Scientist: The target is a histidine kinase/HSP90-like ATPase domain-containing protein from Streptomycetaceae.

Target sequence: MIEQPPPVQPLGATWARWSVDVQQEDGVTRLRGYVRRKLTEWEYPEDAEQAFVVCLLVTELVGNALRHGKPILDMVDLLIWSSGGTVAVIVSDASPVGPTLTEAGDTDESGRGLALTVASSTACGWCRNRSGKSIWATVGPEPLTQAEHRLGDLTAARAS

Starting minibinder sequence: MSEREKWELIVLLDHYASYETAEDALKIIEQILESADEEFKEFLEKGREFIKENPEEFEELIR

Co-folded model of the target and the binder:
């Protein structure tokens, strides 16, 4: 999995976020349910392959963070956004340790979830940030370049 | 705002845009608020007030 930041959220994208404590046993199940509800509100058909893949990615990435990303704060954050037919899934935790993936899942190491992420997403990656790390994936076409440019311009256009 | 909430706020802001000051973070929050569903607005408003009232503490957290 390549160390690369996620696509910048386009200005005006619909979005949702949630967090769960790593000690919360039903965290993956709850987050997947919240995501399914939001995808329906965003008018993705419930029986569409894209919605199925997004829910799969949430399950694998959040589950991985809860099992392996044991952070100092014991929190996992899930952000999703949608724009132009693309859904992005970003899972963050407080551990700066990147994912260990050598491609194809090894049955001994149980890397199956991350390998499935690489195989099922349009693009994926991870990045270290000041608060820990994020692992991300997208489903659908690449986000609009002009929207990404506008978000960058907001930070560049700050007043002194 | 709890330590957990401060972490969540910074994660969200860092994903949305790059910033180095409390003033720029406040601009980013205003943009995020324009697209926020009602259920997320309370969190963002709490974050906005934290930054307004504690800009130096916030800037220490993001260094």
């Amino acid at each position: 999995m390549i160390e690369q930041p996620p696509p910048v959220q386009p200005l005006g994208a619909t979005w949702a976020r949630w967090s769960v404590d790593v000690q919360q046993e039903d965290g993956v199940t709850r987050l997947r349910g919240y995501v399914r509800r939001k995808l329906t509100e965003w008018e993705y058909p419930e029986d569409a392959e894209q919605a199925f893949v997004v829910c799969l990615l949430v399950t694998e990435l959040v589950g991985n963070a809860l099992r392996h990303g044991k952070p100092i704060l014991d929190m996992v954050d899930l952000l999703i956004w949608s724009s132009g037919g693309t859904v992005a899934v970003i899972v963050s935790d407080a551990s700066p340790v990147g994912p260990t993936l050598t491609e194809a899942g090894d049955t001994d190491e149980s890397g199956r979830g991350l390998a499935l992420t690489v195989a099922s997403s349009t693009a994926c990656g991870w990045c270290r940030n000041r608060s820990g790390k994020s692992i991300w994936a997208t489903v659908g076409p690449e986000p609009l370049t002009q929207a990404e440019h506008r978000l960058g311009d907001l930070t560049a256009a700050r007043a002194s | 705002m709890s330590e957990r909430e401060k972490w969540e706020l910074i994660v969200l802001l860092d994903h949305y845009a790059s910033y180095e000051t409390a003033e720029d973070a406040l601009k980013i929050i205003e943009q995020i608020l324009e697209s926020a569903d009602e259920e997320f607005k309370e969190f963002l408003e709490k974050g906005r007030e934290f930054i307004k009232e504690n800009p130096e503490e916030f800037e220490e957290l993001i260094r």

All structures and binding outcomes here are computed predictions, not laboratory measurements.

What happens with F43L, in the binder's third helix?

Colleague: Computed binding goes down. Phe43 rests against the target's Arg17, which the smaller leucine only grazes. The binder's Glu8, Tyr16 and Ala36 also lose packing against the target, so the effect may extend beyond one side chain. The starting design stays.

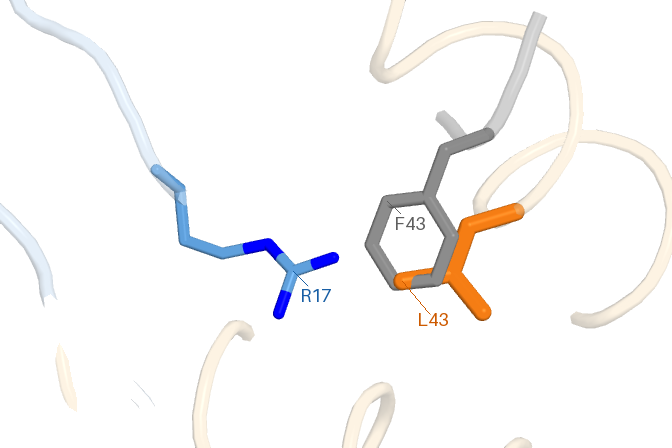
F43L beside target Arg17, with the old side chain in gray, the new one in orange and the target residue in blue. These views use one predicted model apiece and draw its polar contacts as dashes; the text counts only contacts that most of the models share.

Scientist: What about R4K/E8Q, in the first helix?

Colleague: That pair is predicted to diminish binding. Lys4 keeps arginine's contact with target Met75 and adds a salt bridge to Asp21. Neutral Gln8 still hydrogen-bonds to target Ser19 but gives up glutamate's salt bridge to Arg17, and the binder shifts. The lost charge pairing may matter in this design, though the replacements aren't separated. Neither is kept.

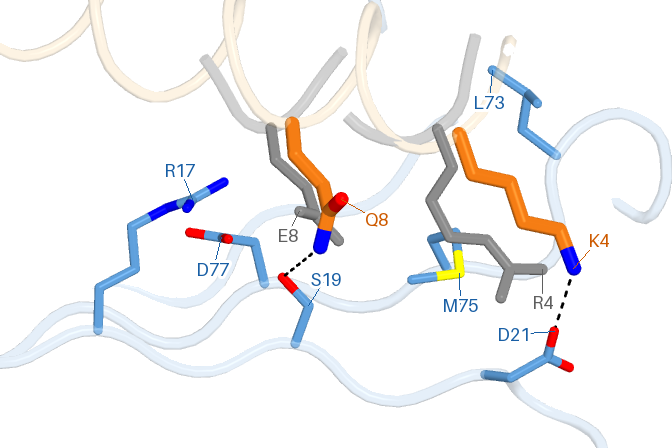
R4K/E8Q with target Arg17, Ser19, Asp21 and Met75.

Scientist: How does F40N, in the third helix, fare?

Colleague: Predicted binding is improved. Phe40 lies against the target's Trp15, Ala16, Arg17 and Lys38. Asparagine keeps the Trp15 contact and hydrogen-bonds to Arg17, including its backbone. An amide suits the exposed polar groups of a strand, and these bonds plausibly outweigh the lost packing. This becomes the best design so far.

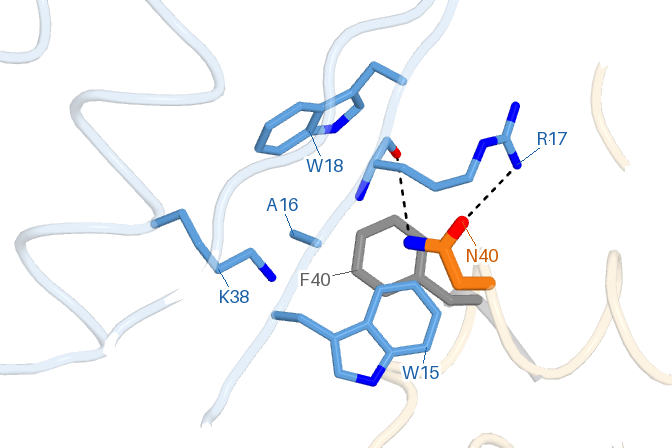
F40N among target Trp15, Ala16, Arg17 and Lys38.

Scientist: Building on that, what does E8D/N40L do?

Colleague: Computed binding drops sharply, and the candidate is set aside. It has no reliably predicted position on the target, so its contacts are unknown. Leucine's side chain cannot make Asn40's hydrogen bonds, and the shorter Asp8 might struggle to reach target Arg17 and Ser19, but both explanations are inferences.

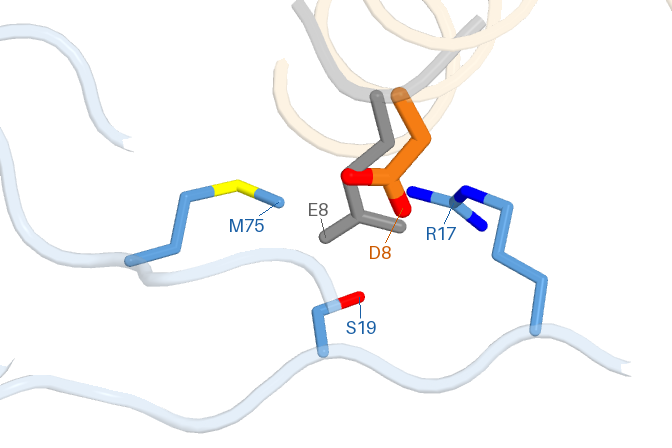
E8D with target Arg17, Ser19 and Met75.

Scientist: And F43Y, which adds a hydroxyl to the ring?

Colleague: It is expected to be a weaker binder. Tyrosine lies against target Arg17 as phenylalanine does, but the binder's Asn40 loses a hydrogen bond to that arginine. The hydroxyl may disturb the neighboring polar arrangement, and the replacement is dropped.

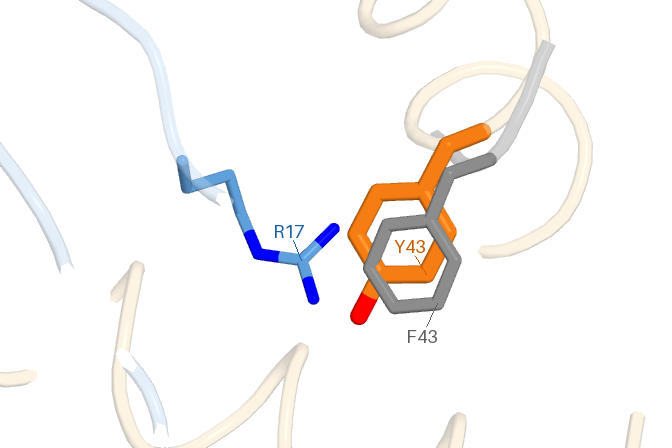
F43Y next to target Arg17.

Scientist: What comes of V11L/A36M, in the first helix and the loop after the second?

Colleague: Predicted binding is greatly reduced. Leu11 keeps valine's contact with target Asp77 and also reaches Ser92, while Met36 touches target Trp15 as alanine does. Elsewhere, the binder loses Arg4's salt bridge to Asp21, Leu12's contact with Arg17 and Ser35's hydrogen bond to Trp15. The added bulk may unsettle those interactions. Neither replacement stays.

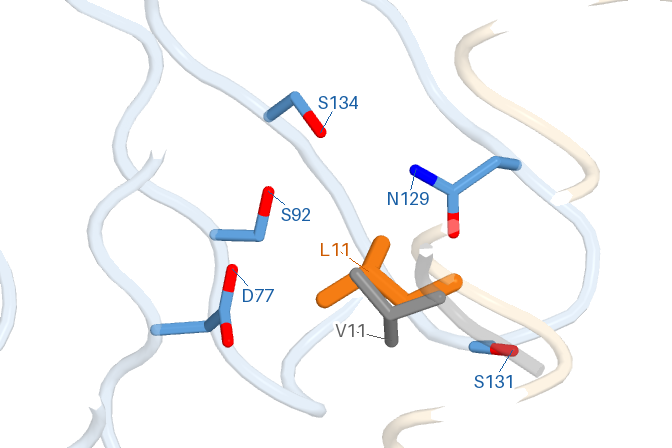
V11L near target Asp77 and Ser92.

Scientist: What about S18T/A36M, both in binder loops?

Colleague: Computed binding falls steeply, so the best design so far still carries only F40N. Ser18 has no lasting target contact, and threonine merely brushes target Leu151. Met36 no longer holds against target Trp15, nor does the binder's Leu44, and binder Asp37 loses its salt bridge to Lys38. Both candidates containing A36M fare badly, suggesting little room there, though it is never tried alone.

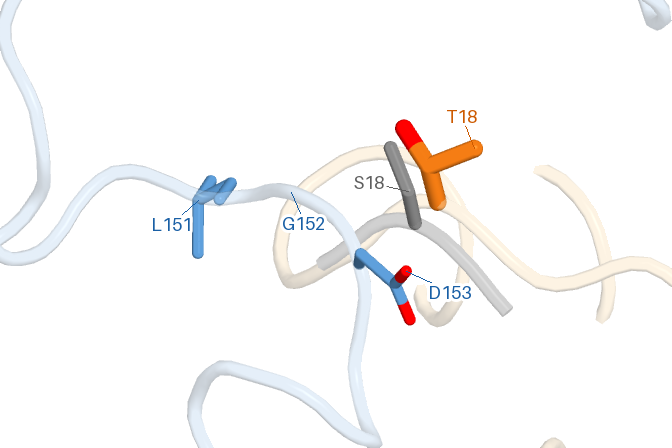
S18T with target Leu151, Gly152 and Asp153.

Scientist: How does S35T/F43L, in the second and third helices, compare?

Colleague: This pair is predicted to boost binding, and it joins F40N in the best design so far. Thr35 preserves serine's hydrogen bond to target Trp15, and the binder's Ile32 regains contact with that ring. Leu43 only skims target Arg17, where phenylalanine sat closely, and some other contacts go, including binder Asp37's salt bridge to Lys38. Threonine's methyl group might help settle the helix beside Trp15. Still, F43L was unfavorable alone only in a design without Asn40, so neither replacement can take sole credit.

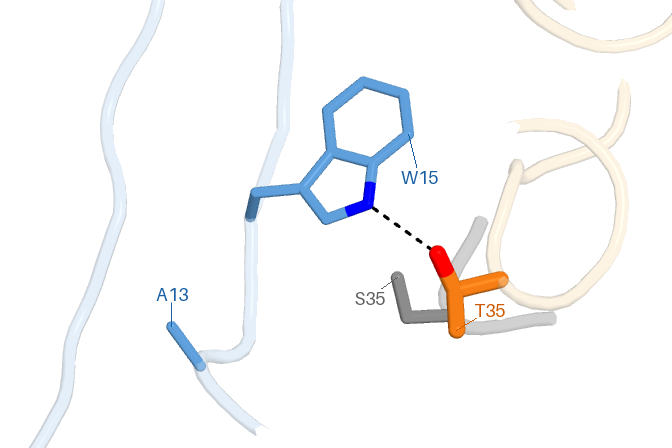
S35T beside target Ala13 and Trp15.

Scientist: From there, what does R4K/L12N do in the first helix?

Colleague: The result is expected to be a much weaker binder and isn't kept. Lys4 reproduces arginine's contacts with target Asp21 and Met75. Leu12 spans target Trp15 and Arg17, whereas asparagine touches only Arg17. The binder shifts, and its His15 loses a hydrogen bond to target Gln9. Removing a hydrophobic partner from Trp15 is a plausible cause.

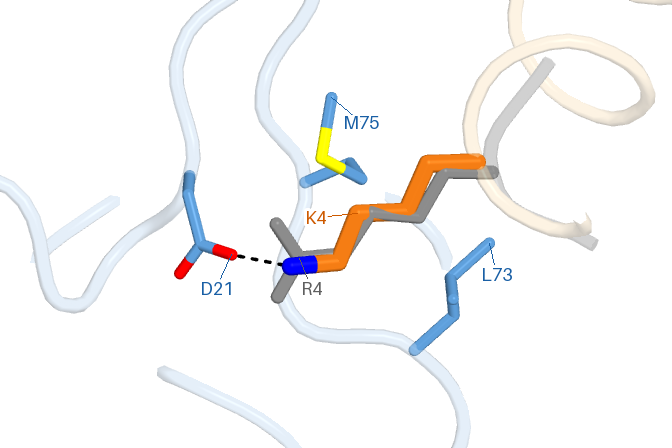
R4K with target Asp21, Leu73 and Met75.

Scientist: And R4K/E8Q, now applied to the best design so far?

Colleague: Predicted binding is essentially unchanged, and the pair isn't adopted. Lys4 again keeps target Asp21 and Met75 as partners. Gln8 retains the hydrogen bond to target Ser19 but loses packing there and on Met75. Unlike in the starting design, Glu8 here has no salt bridge to Arg17 to lose, which may explain the different outcome. The result also points toward L12N as the previous candidate's problem.

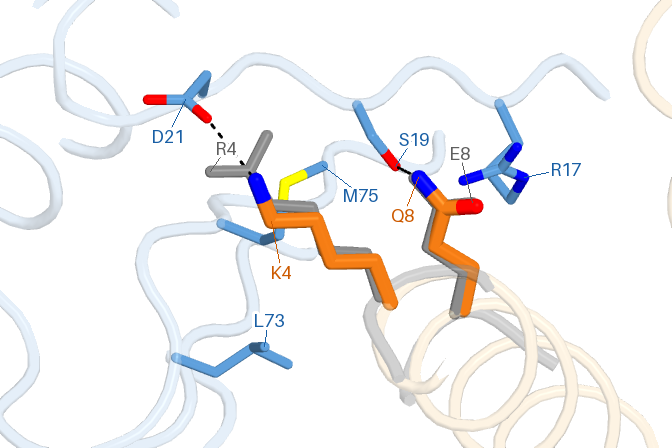
R4K/E8Q among target Arg17, Ser19, Asp21 and Met75.

Scientist: What does W7F, in the first helix, give?

Colleague: Computed binding goes down. Trp7 nestles among the target's Leu73, Met75, Asp77, Ser92, Asp93, Ala94 and Ser131, and hydrogen-bonds to the Ser131 backbone. Phenylalanine lacks the ring NH for that bond and no longer reaches Asp77 or Ser92. The site seems to favor both the breadth and the donor of tryptophan, which stays.

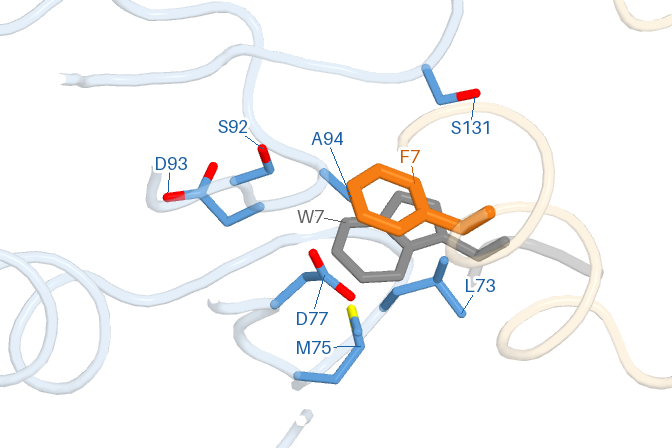
W7F surrounded by target Leu73, Met75, Asp77, Ser92 and Ser131.

Scientist: How about H15G, farther along that helix?

Colleague: It is predicted to diminish binding, so histidine remains. The binder's His15 hydrogen-bonds to target Gln9 and leans on Leu79 and Ile90. Glycine leaves only a faint contact with Gln9, and binder Asp14 loses its packing against Arg130. Besides uncovering a hydrophobic patch, glycine may make the helix less stable.

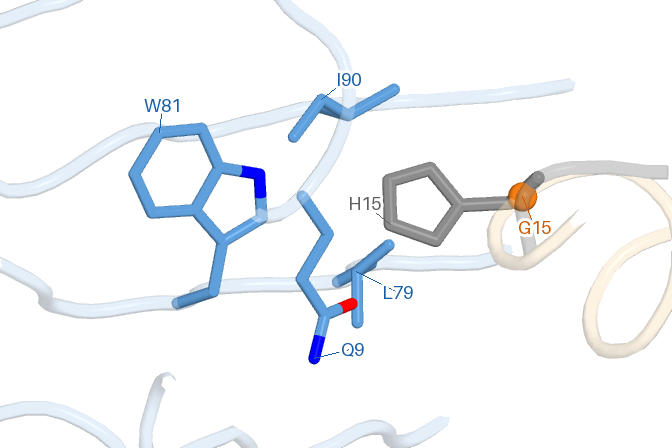
H15G with target Gln9, Leu79, Trp81 and Ile90.

Scientist: What is the outcome for E8W/L12E?

Colleague: Predicted binding is reduced by a wide margin, and the pair is discarded. No dependable bound arrangement emerges, so I can reason only from the old contacts. Tryptophan may crowd the space where Glu8 meets target Ser19 and Met75, while Glu12 puts a charge where leucine covers target Trp15 and Arg17.

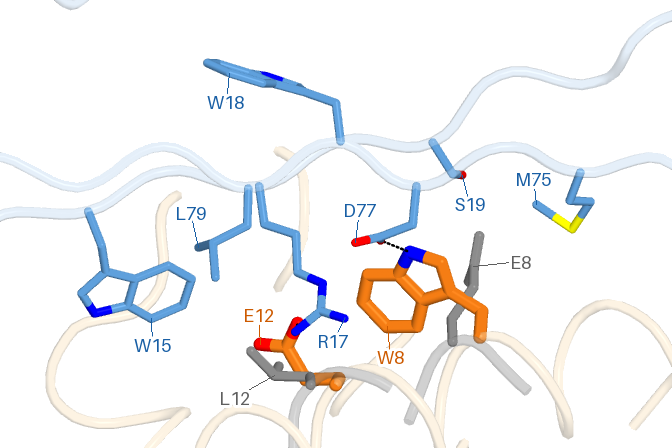
E8W/L12E with target Trp15, Arg17, Ser19 and Met75.

Scientist: And the first-helix neighbors I10L/V11T?

Colleague: Computed binding holds about level. Ile10 sits against target Arg130, whereas leucine only grazes Arg130 and Ser131. Threonine, shaped much like valine, keeps the contact with target Asp77. The binder's Tyr16 gains a hydrogen bond to Gln9 as its Glu8 loses packing against Ser19, so small changes may cancel. The best design so far stays as it is.

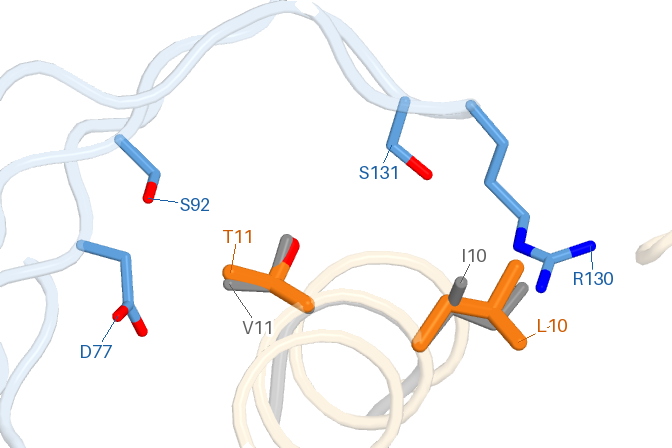
I10L/V11T near target Asp77, Ser92, Arg130 and Ser131.

Scientist: What happens with I10F/L12F?

Colleague: That candidate is expected to be a far weaker binder and is dropped. Phe10 loses isoleucine's contact with target Arg130 and scarcely reaches Ser131. Phe12 meets target Trp15 and Arg17 just as leucine does. The rigid rings may fit less well than branched aliphatic side chains, but the contacts don't explain so large a drop.

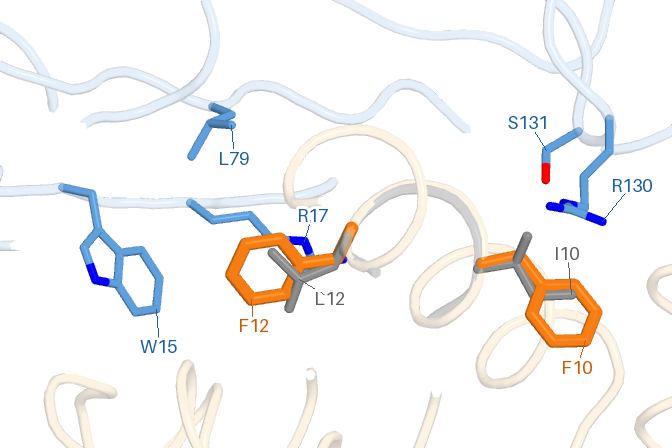
I10F/L12F with target Trp15, Arg17, Arg130 and Ser131.

Scientist: How does W7F/K27E, in the first and second helices, do?

Colleague: Predicted binding is reduced, so neither is carried forward. Lys27 has no stable target partner, while Glu27 forms a salt bridge with target Arg158. Phe7, however, again loses the hydrogen bond to the target's Ser131 backbone and the contact with Asp77. The new charge pair apparently cannot make up for the missing tryptophan.

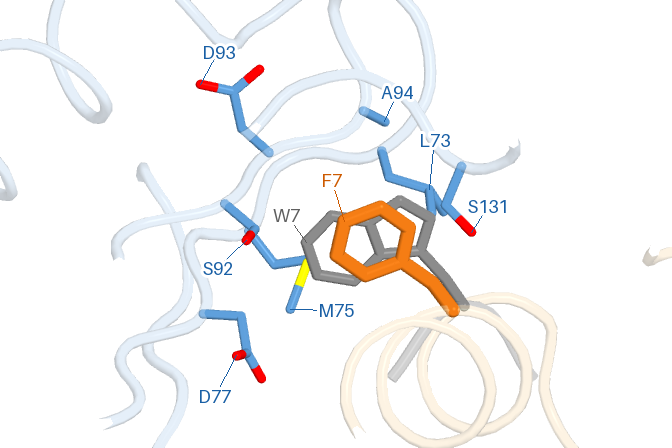
W7F among target Leu73, Met75, Asp77, Ala94 and Ser131.

Scientist: What about I32E/L43I, in the second and third helices?

Colleague: Computed binding goes down a long way. Glu32 loses isoleucine's contact with target Trp15, and Ile43 loses even leucine's light touch on target Arg17. The binder shifts, separating its Thr35 and Ala36 from Trp15 and breaking Asn40's hydrogen bond to the Arg17 backbone. A charge beside the tryptophan ring may disrupt the whole patch, though L43I could contribute. The pair isn't kept.

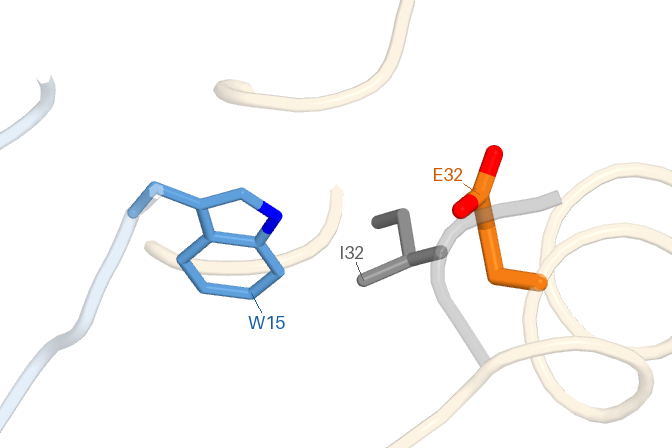
I32E beside target Trp15.

Scientist: Which design comes out best overall?

Colleague: The one carrying S35T/F40N/L43 in place of the original Ser35, Phe40 and Phe43, that is, S35T/F40N/F43L. It is expected to be a much stronger binder than the starting design, and its interface is predicted with confidence.

Final sequence: MSEREKWELIVLLDHYASYETAEDALKIIEQILETADEENKELLEKGREFIKENPEEFEELIR

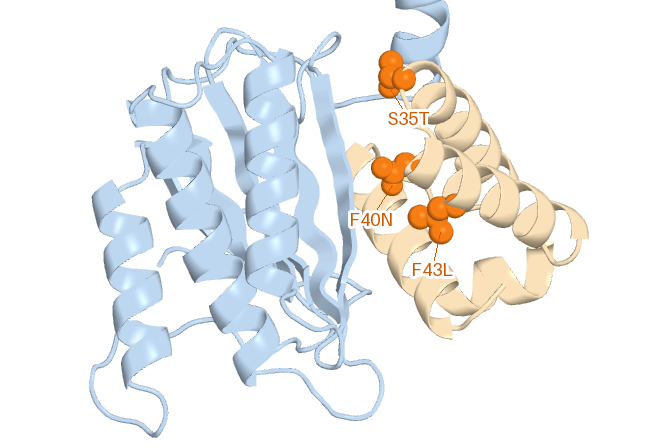
The whole final complex, with the target in pale blue, the binder in pale orange and the side chains that differ from the start as orange spheres.

Scientist: So what does this target want from a binder?

Colleague: The predictions favor a first helix anchored by tryptophan at position 7, combining broad packing with a hydrogen bond to the target's Ser131 backbone, and by histidine at 15, covering target Leu79 and Ile90. Around them, the best design places a positive side chain at 4 by target Asp21, a hydrogen-bonding one at 8 by target Ser19, and Ile10, Asp14 and Ile62 around target Arg130, although 14 and 62 are never varied.

They also favor surrounding the target's Trp15 with aliphatic side chains at binder positions 12 and 32, a small hydroxyl-bearing residue at 35 and alanine at 36. At 40, asparagine that hydrogen-bonds to target Arg17 is preferred to a large aromatic ring.

The predictions argue against shrinking the binder's Trp7 or His15, or placing tyrosine at 43. They also disfavor polar or charged residues at 12 and 32, methionine at 36, and phenylalanines at 10 and 12 together, though those lessons come from paired replacements and are less certain for any single position.